# Changing a minibinder against a DinB family protein

The target was a DinB family protein from Paenibacillus xylanilyticus.

Target sequence: MVNYNDERLIRLVKDMSAEELQFKGPAHDVNSTAQLLRHISVVLLHWVFRLQSQEVPAGYTEKYGPMFDADGKLPLIPDLTIQTWLQEHSSIREMFRSVCLSLQDHDLERVVPYENGEGAVIRWSLFHIADHCRHHYAHIVYLRRTYSEQFKG

Starting binder: MLTIEELKKLVEEAFKEIKDPEAIMDASDEFIEENDIDFDDYYKVKTEFLDKHFGIKIDPMFYV

A model of the two together, with the target as the first chain:
């Protein structure tokens, strides 16, 4: 499993102010860094349980909120802080690491079902998890650049 | 801004010769830097390419 994405994501966001975390791009029409950070953590949490063929316990859903709001969009997280996110994400990442350490080579060929009735081989599910995080990292880089252009000289 | 049809063509051209899906993650970073993309449209196009060429099925939960 590639942990490099997680380390560089933390380096990117650790110095962001509350204003930068909530910035939704120059036109105010894209997900903010805060929304994306929560989303990355929640997606990883769902995989922790999916890889074990379990449902996410209701307590986690109450703590972190739903994956999508009633409109099918990422929930707004106006009070997210870097400190809170780091603590939450670190806990979830450790759970994920433990699940991955329990996987043997033959497990990588096992199929995990999605809610839509399709499924994926675990080998490619692990790739997809990494790619998803990396995609949102690129989005957050874009937000940092455009925030700097708009609000810093 | 690129349309979905333009994105599909450019993604095919940029990624078609890449045989290792991990290398696509690096190429994707470069693609995003070089092109004016909508992140949601691009993610759809990229994940469809991965499915077509590598059999990597996307969870609908991830397309945001």
């Amino acid at each position: 499993m590639v942990n490099y994405n997680d380390e560089r994501l933390i380096r990117l966001v650790k110095d962001m102010s509350a204003e930068e975390l909530q910035f939704k791009g120059p036109a105010h029409d894209v997900n903010s860094t805060a929304q994306l950070l929560r989303h990355i953590s929640v997606v990883l949490l769902h995989w922790v349980f999916r890889l074990q063929s379990q449902e996410v316990p209701a307590g986690y859903t109450e703590k972190y909120g739903p994956m999508f709001d009633a409109d099918g969009k990422l929930p707004l997280i106006p009070d997210l802080t870097i400190q809170t996110w780091l603590q939450e994400h670190s806990s979830i990442r450790e759970m994920f690491r433990s699940v991955c350490l329990s996987l043997q080579d033959h497990d990588l060929e096992r199929v995990v079902p999605y809610e839509n009735g399709e499924g994926a081989v675990i080998r490619w599910s692990l790739f997809h998890i990494a790619d998803h995080c990396r995609h949102h990292y690129a989005h957050i880089v874009y937000l940092r650049r455009t925030y700097s252009e708009q609000f810093k000289g | 801004m690129l349309t979905i049809e333009e994105l599909k063509k450019l993604v095919e051209e940029a990624f078609k010769e890449i045989k290792d899906p991990e290398a696509i993650m690096d190429a994707s970073d470069e693609f995003i830097e070089e092109n004016d993309i909508d992140f949601d449209d691009y993610y759809k196009v990229k994940t469809e390419f991965l499915d077509k060429h590598f059999g990597i099925k996307i969870d609908p939960m991830f397309y945001v």

All structures and effects described here are predictions from a structural model, unverified by experiment.

## Round 1: Y43→I and K46→L

In the binder's third helix, Y43 lay against target H135 and K46 formed a salt bridge with target D131. For this double variant, predicted binding deteriorated sharply. The binder could not be placed reliably, so neither change could be singled out, and the parent sequence was kept.

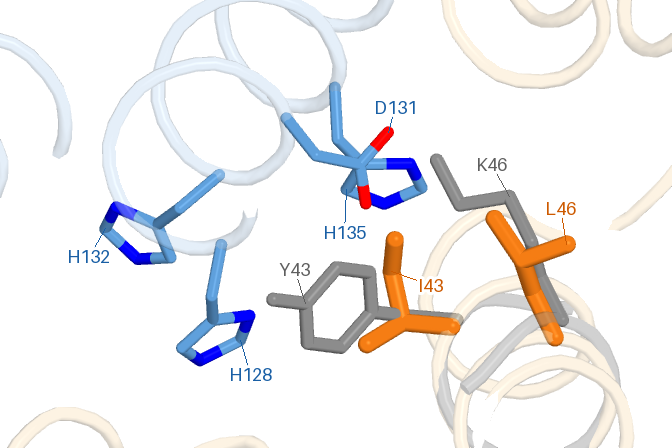
Y43→I and K46→L laid onto the earlier pose, with old side chains gray, new ones orange, and target H128, D131, H132 and H135 blue. Each close-up shows one of several predicted models, with close polar atoms joined by dashes; the text follows the consensus of the predictions, so the two can differ.

## Round 2: I56→V

Binder loop residue I56 rested on target W124 and F127. The computed outcome was a loss of binding, and the change was dropped. Valine kept target W124 but traded F127 for H128, suggesting that isoleucine's extra carbon helped it reach the F127 ring.

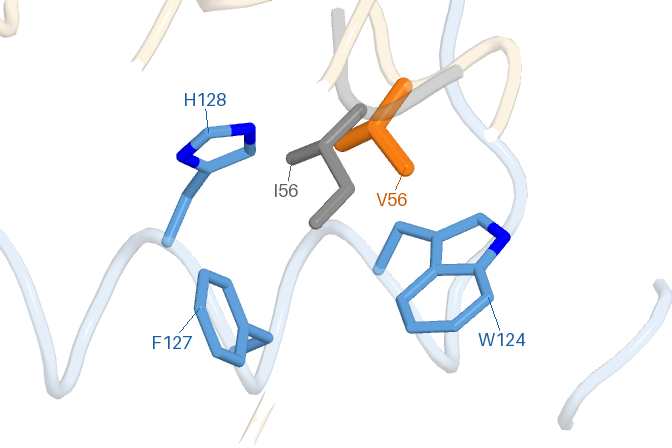
I56→V beside target W124, F127 and H128.

## Round 3: K46→H

Binder K46, the salt-bridge partner of target D131, was now changed alone. The short version: likely much better binding, and this became the parent sequence.

Histidine hydrogen-bonded to target D131. Elsewhere, binder S28 and K57 picked up target R134 and E118 respectively, while other contacts went, including binder D26's salt bridge to R134. A compact, less flexible partner may have suited D131 better than a long lysine.

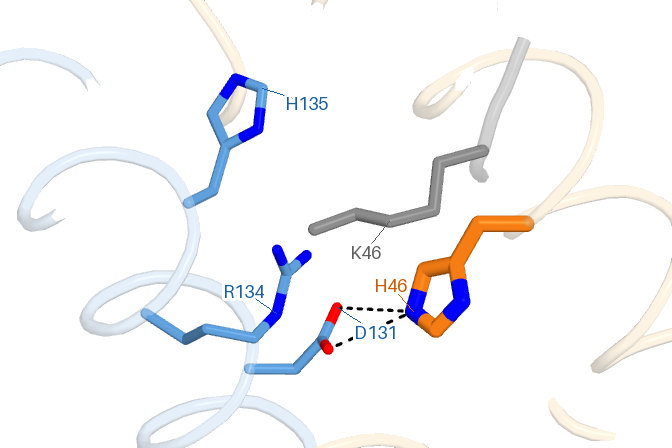
K46→H with target D131, R134 and H135.

## Round 4: P21→K

P21, in the binder's second helix, sat against target W124 and F127. Under P21→K, the modelled interface became much weaker, so proline stayed. Lysine touched the same rings, leaving the loss largely unexplained by contacts. Perhaps rigid, nonpolar proline suited this aromatic surface better.

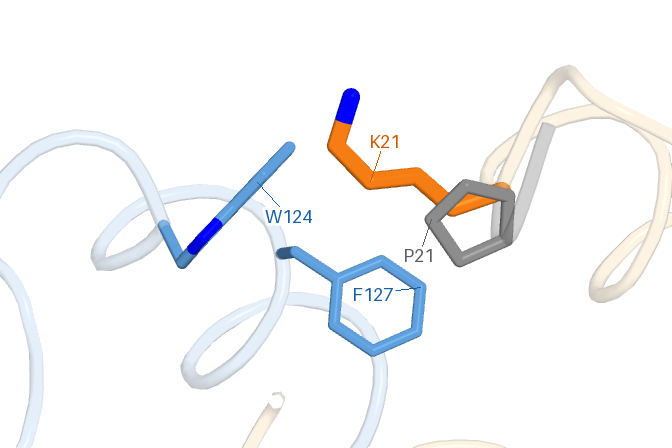
P21→K next to target W124 and F127.

## Round 5: F62→I

Binder loop residue F62 nestled among target V43, H46, W47, R50, M67 and H132, its backbone hydrogen-bonded to target H39, H132 and H136. For the F62→I variant, binding probably deteriorated greatly, and it was discarded.

Isoleucine kept the backbone bonds but missed target H46, W47 and R50, and binder D59 lost its salt bridge to R50. The pocket apparently needed the ring's breadth.

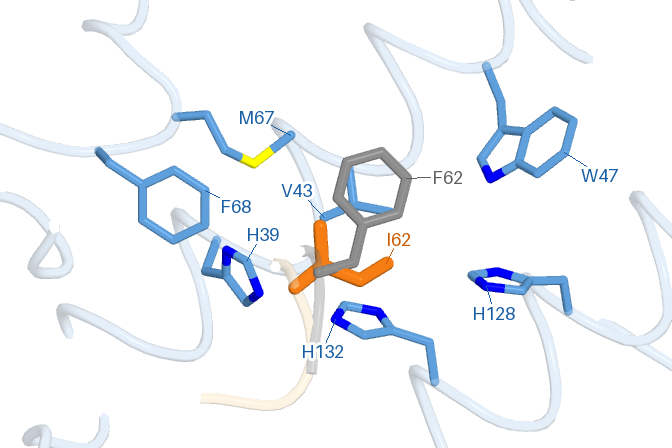
F62→I among target H39, V43, W47, M67 and H132.

## Round 6: H46→K and D59→A

Binder H46 hydrogen-bonded to target D131, while D59, in the binder's loop, paired with target R50 and touched Y114. The predicted outcome was a large loss of binding, and neither change was kept.

Lysine restored the salt bridge to target D131, and alanine retained target Y114 but lost R50. Undoing round 3 could have explained the loss by itself, so alanine's share remained unclear.

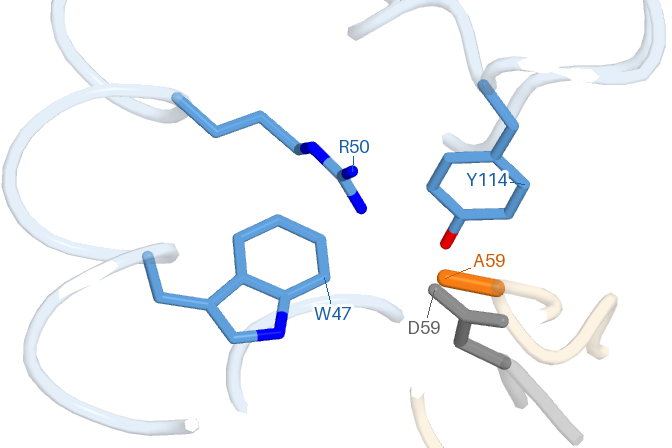
D59→A with target W47, R50 and Y114.

## Round 7: D59→W

Tryptophan replaced binder D59, the charged partner of target R50 and neighbor of target Y114. In short: likely much worse binding, so aspartate remained.

Tryptophan spread over target F68, Y114, E115 and N116, but the salt bridge vanished and binder F62 lost target W47. Extra surface apparently could not make up for a lost charge pair and a disturbed pocket.

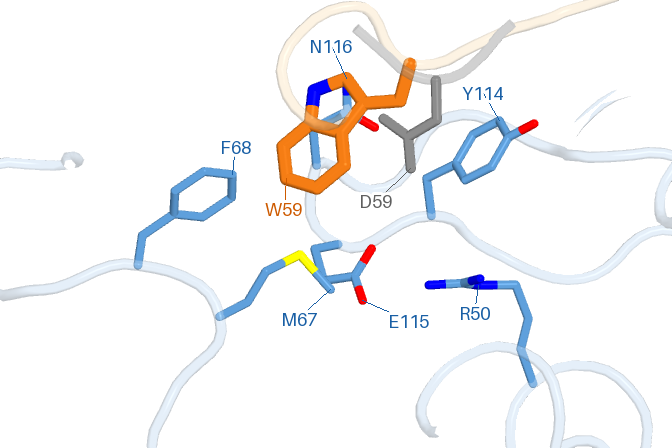
D59→W amid target R50, F68, Y114, E115 and N116.

## Round 8: I58→M

Binder loop residue I58 only grazed target Y114, H128 and D131. Under I58→M, the interface was predicted to weaken, and the parent sequence stood.

Methionine settled against target F127, H128 and D131, but binder Y43 and Y63 lost their packing against target H135 and D131 respectively. Its closer fit may have come at its neighbors' expense.

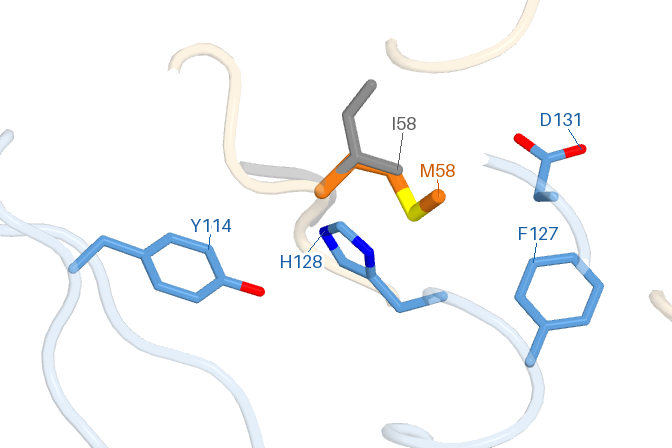
I58→M near target Y114, F127, H128 and D131.

## Round 9: Y63→K and V64→I

At the binder's tail, Y63 lay against target D131, H132 and H135, hydrogen-bonding to D131 and the H132 backbone. Binder V64 touched target H39, F68 and L74. For this variant, binding probably deteriorated, and both changes were dropped.

Lysine found no stable partner, whereas isoleucine kept valine's contacts and added a backbone hydrogen bond to target H136. Losing tyrosine was a plausible cause, though this round did not isolate it.

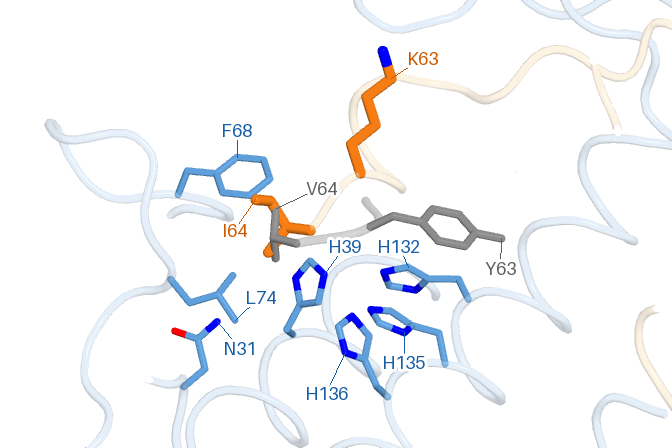
Y63→K and V64→I with target H39, F68, L74, H132, H135 and H136.

## Round 10: M25→N and I56→Y

M25, in the binder's second helix, covered target M1, F127, A130 and D131, while binder I56 met target W124 and F127. The modelled outcome was a large loss of binding, leaving the parent sequence in place.

Asparagine touched target F127 and R134 but left M1 and A130, and tyrosine added target H128. Both hydrogen-bonded to target D131. Burying polar groups on this largely nonpolar patch may have cost more than those bonds returned, though either change could have been responsible.

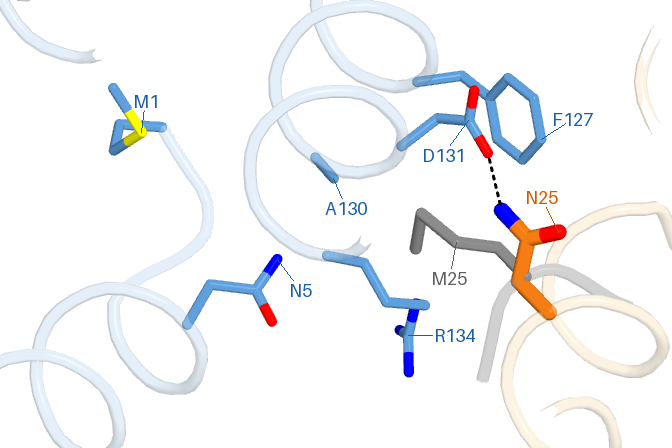
M25→N beside target M1, F127, A130, D131 and R134.

## Round 11: Y63→F

This change removed the hydroxyl from binder Y63, which hydrogen-bonded to target D131 and the H132 backbone. The short version: likely worse binding, so tyrosine was retained. Phenylalanine lost both the bonds and the packing, merely brushing target F68. The hydroxyl probably held the ring in place.

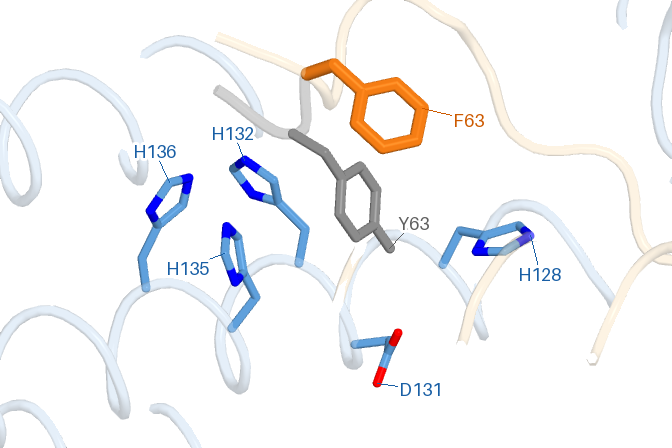
Y63→F with target D131, H132 and H135.

## Round 12: E22→L and F62→Q

E22, in the binder's second helix, touched target M1, and binder F62 filled the pocket around target V43 and W47. Under these changes, the computed interface became far weaker, and neither was carried forward.

Leucine met target F127. Glutamine preserved the backbone bonds but packed only against target V43, and binder D59 lost its salt bridge. An underfilled pocket would fit round 5, although leucine's effect was not separated.

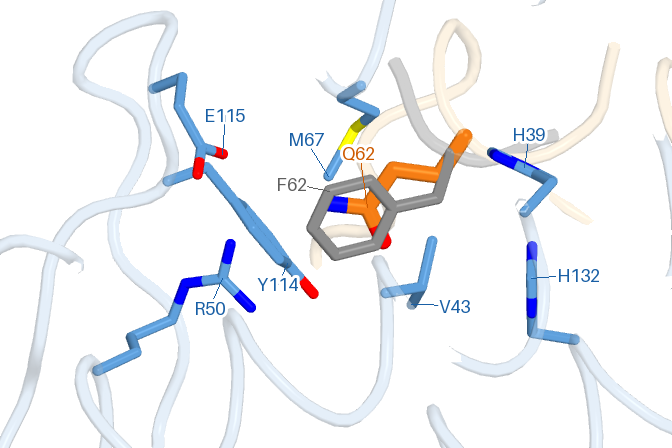
F62→Q among target H39, V43, R50, M67 and H132.

## Round 13: L50→S

L50, in the binder's third helix, leaned on target F127. For the L50→S variant, predicted binding fell steeply, and leucine stayed. No dependable bound arrangement emerged, so there were no new contacts to inspect. Small, polar serine may have uncovered target F127 or destabilized the binder's helix.

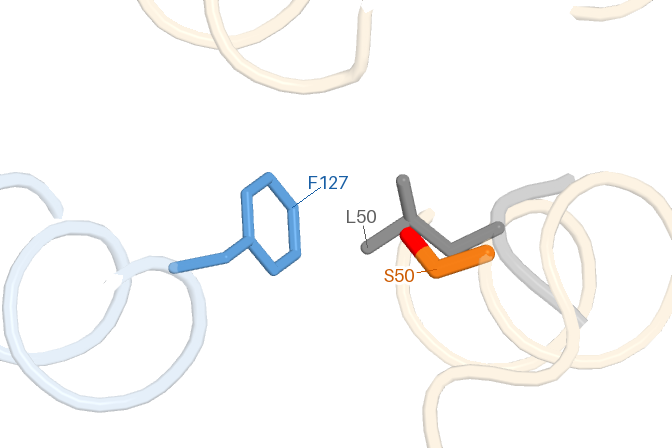
L50→S beside target F127.

## Round 14: I58→M and F62→L

Binder I58 skimmed target Y114, H128 and D131, while binder F62 occupied the pocket lined by target V43 and W47. The expected outcome was a large loss of binding, and the pair was discarded.

Methionine repeated its round 8 contacts. Leucine touched only target V43 and H132, without the backbone bonds. The loss exceeded that for I58→M alone, suggesting that leucine added to it.

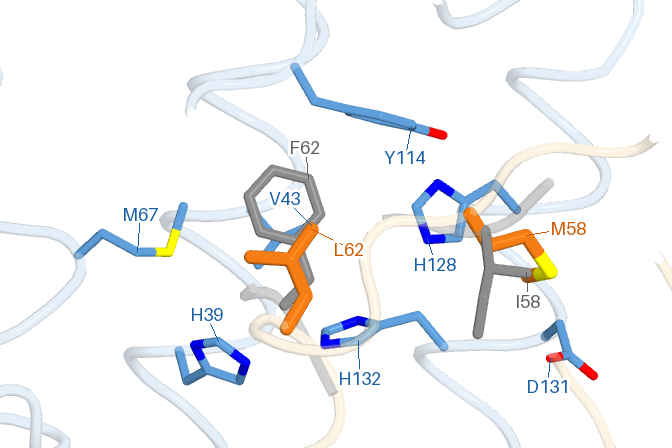
I58→M and F62→L with target V43, M67, H128, D131 and H132.

## Round 15: F62→L

Here leucine alone replaced binder F62, whose ring reached target H46, W47 and R50. In brief: likely much worse binding, so phenylalanine remained.

Leucine held the backbone bonds and touched target V43 and M67, but lost the rest of the ring's packing, and binder D59 again lost its bridge to target R50. As with isoleucine, being hydrophobic seemed insufficient without the ring's size and shape.

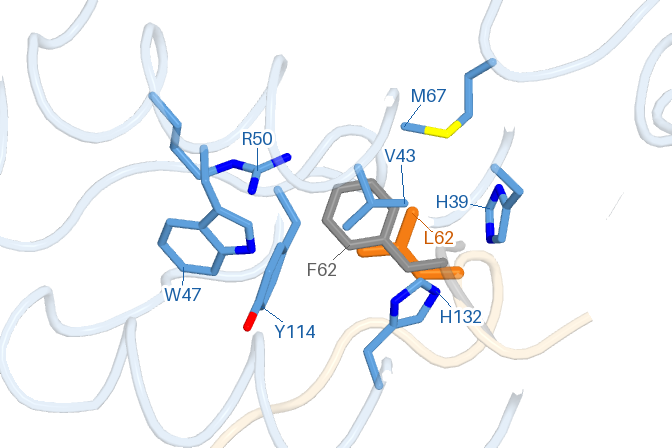
F62→L among target V43, W47, R50, M67 and H132.

## Round 16: D29→E and Y43→E

D29, in the binder's second helix, formed salt bridges with target R8 and R134, and binder Y43 rested on target H135. Under these changes, the predicted interface became stronger, and both entered the parent sequence.

Binder E29 kept target R8, while binder E43 took over R134 and both touched and hydrogen-bonded to target H135. Giving each arginine its own acidic partner may have helped, but neither change was tested alone.

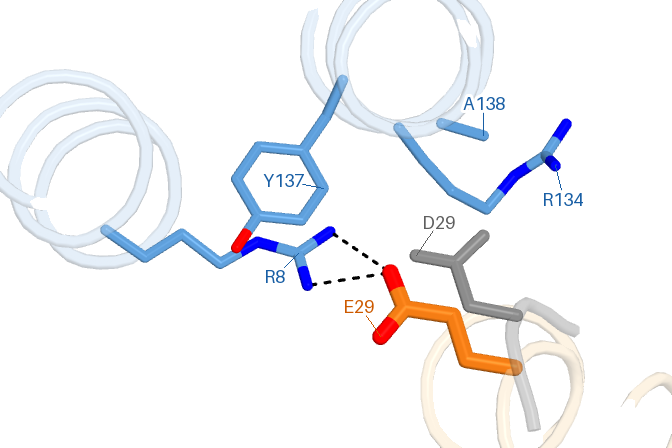
D29→E with target R8, R134, Y137 and A138.

## The final design and what the predictions favor

The best design combined D29→E, Y43→E and K46→H, and was predicted to bind far better than the start.

Final binder: MLTIEELKKLVEEAFKEIKDPEAIMDASEEFIEENDIDFDDYEKVHTEFLDKHFGIKIDPMFYV

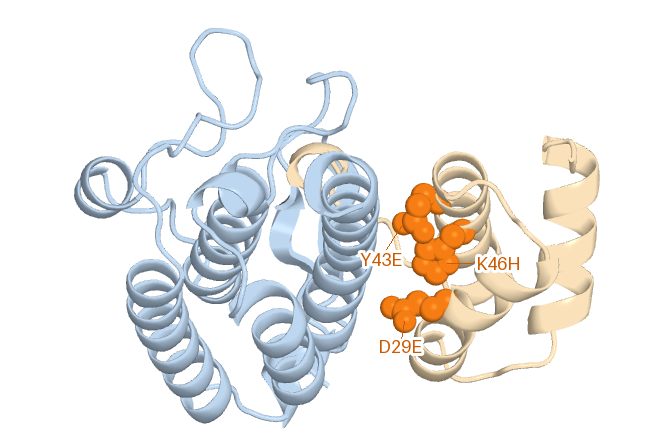
The whole final complex, with the target pale blue, the binder pale orange and side chains that differ from the start as orange spheres.

In the binder's terminal loop, the predictions favored phenylalanine at 62 for the target's V43 and W47 pocket, tyrosine with its hydroxyl at 63, and aspartate at 59 opposite target R50. Around target W124 and F127, they favored keeping the binder's nonpolar P21, L50 and I56, and probably M25. For the charged surface, they favored histidine at binder position 46 facing target D131 and, as a pair, glutamates at 29 and 43 facing target R8, R134 and H135.

They argued against nonaromatic residues at binder position 62, polar or charged replacements on the aromatic patch, and bulkier or longer side chains at 58 and 59 that gained contacts while disturbing their neighbors.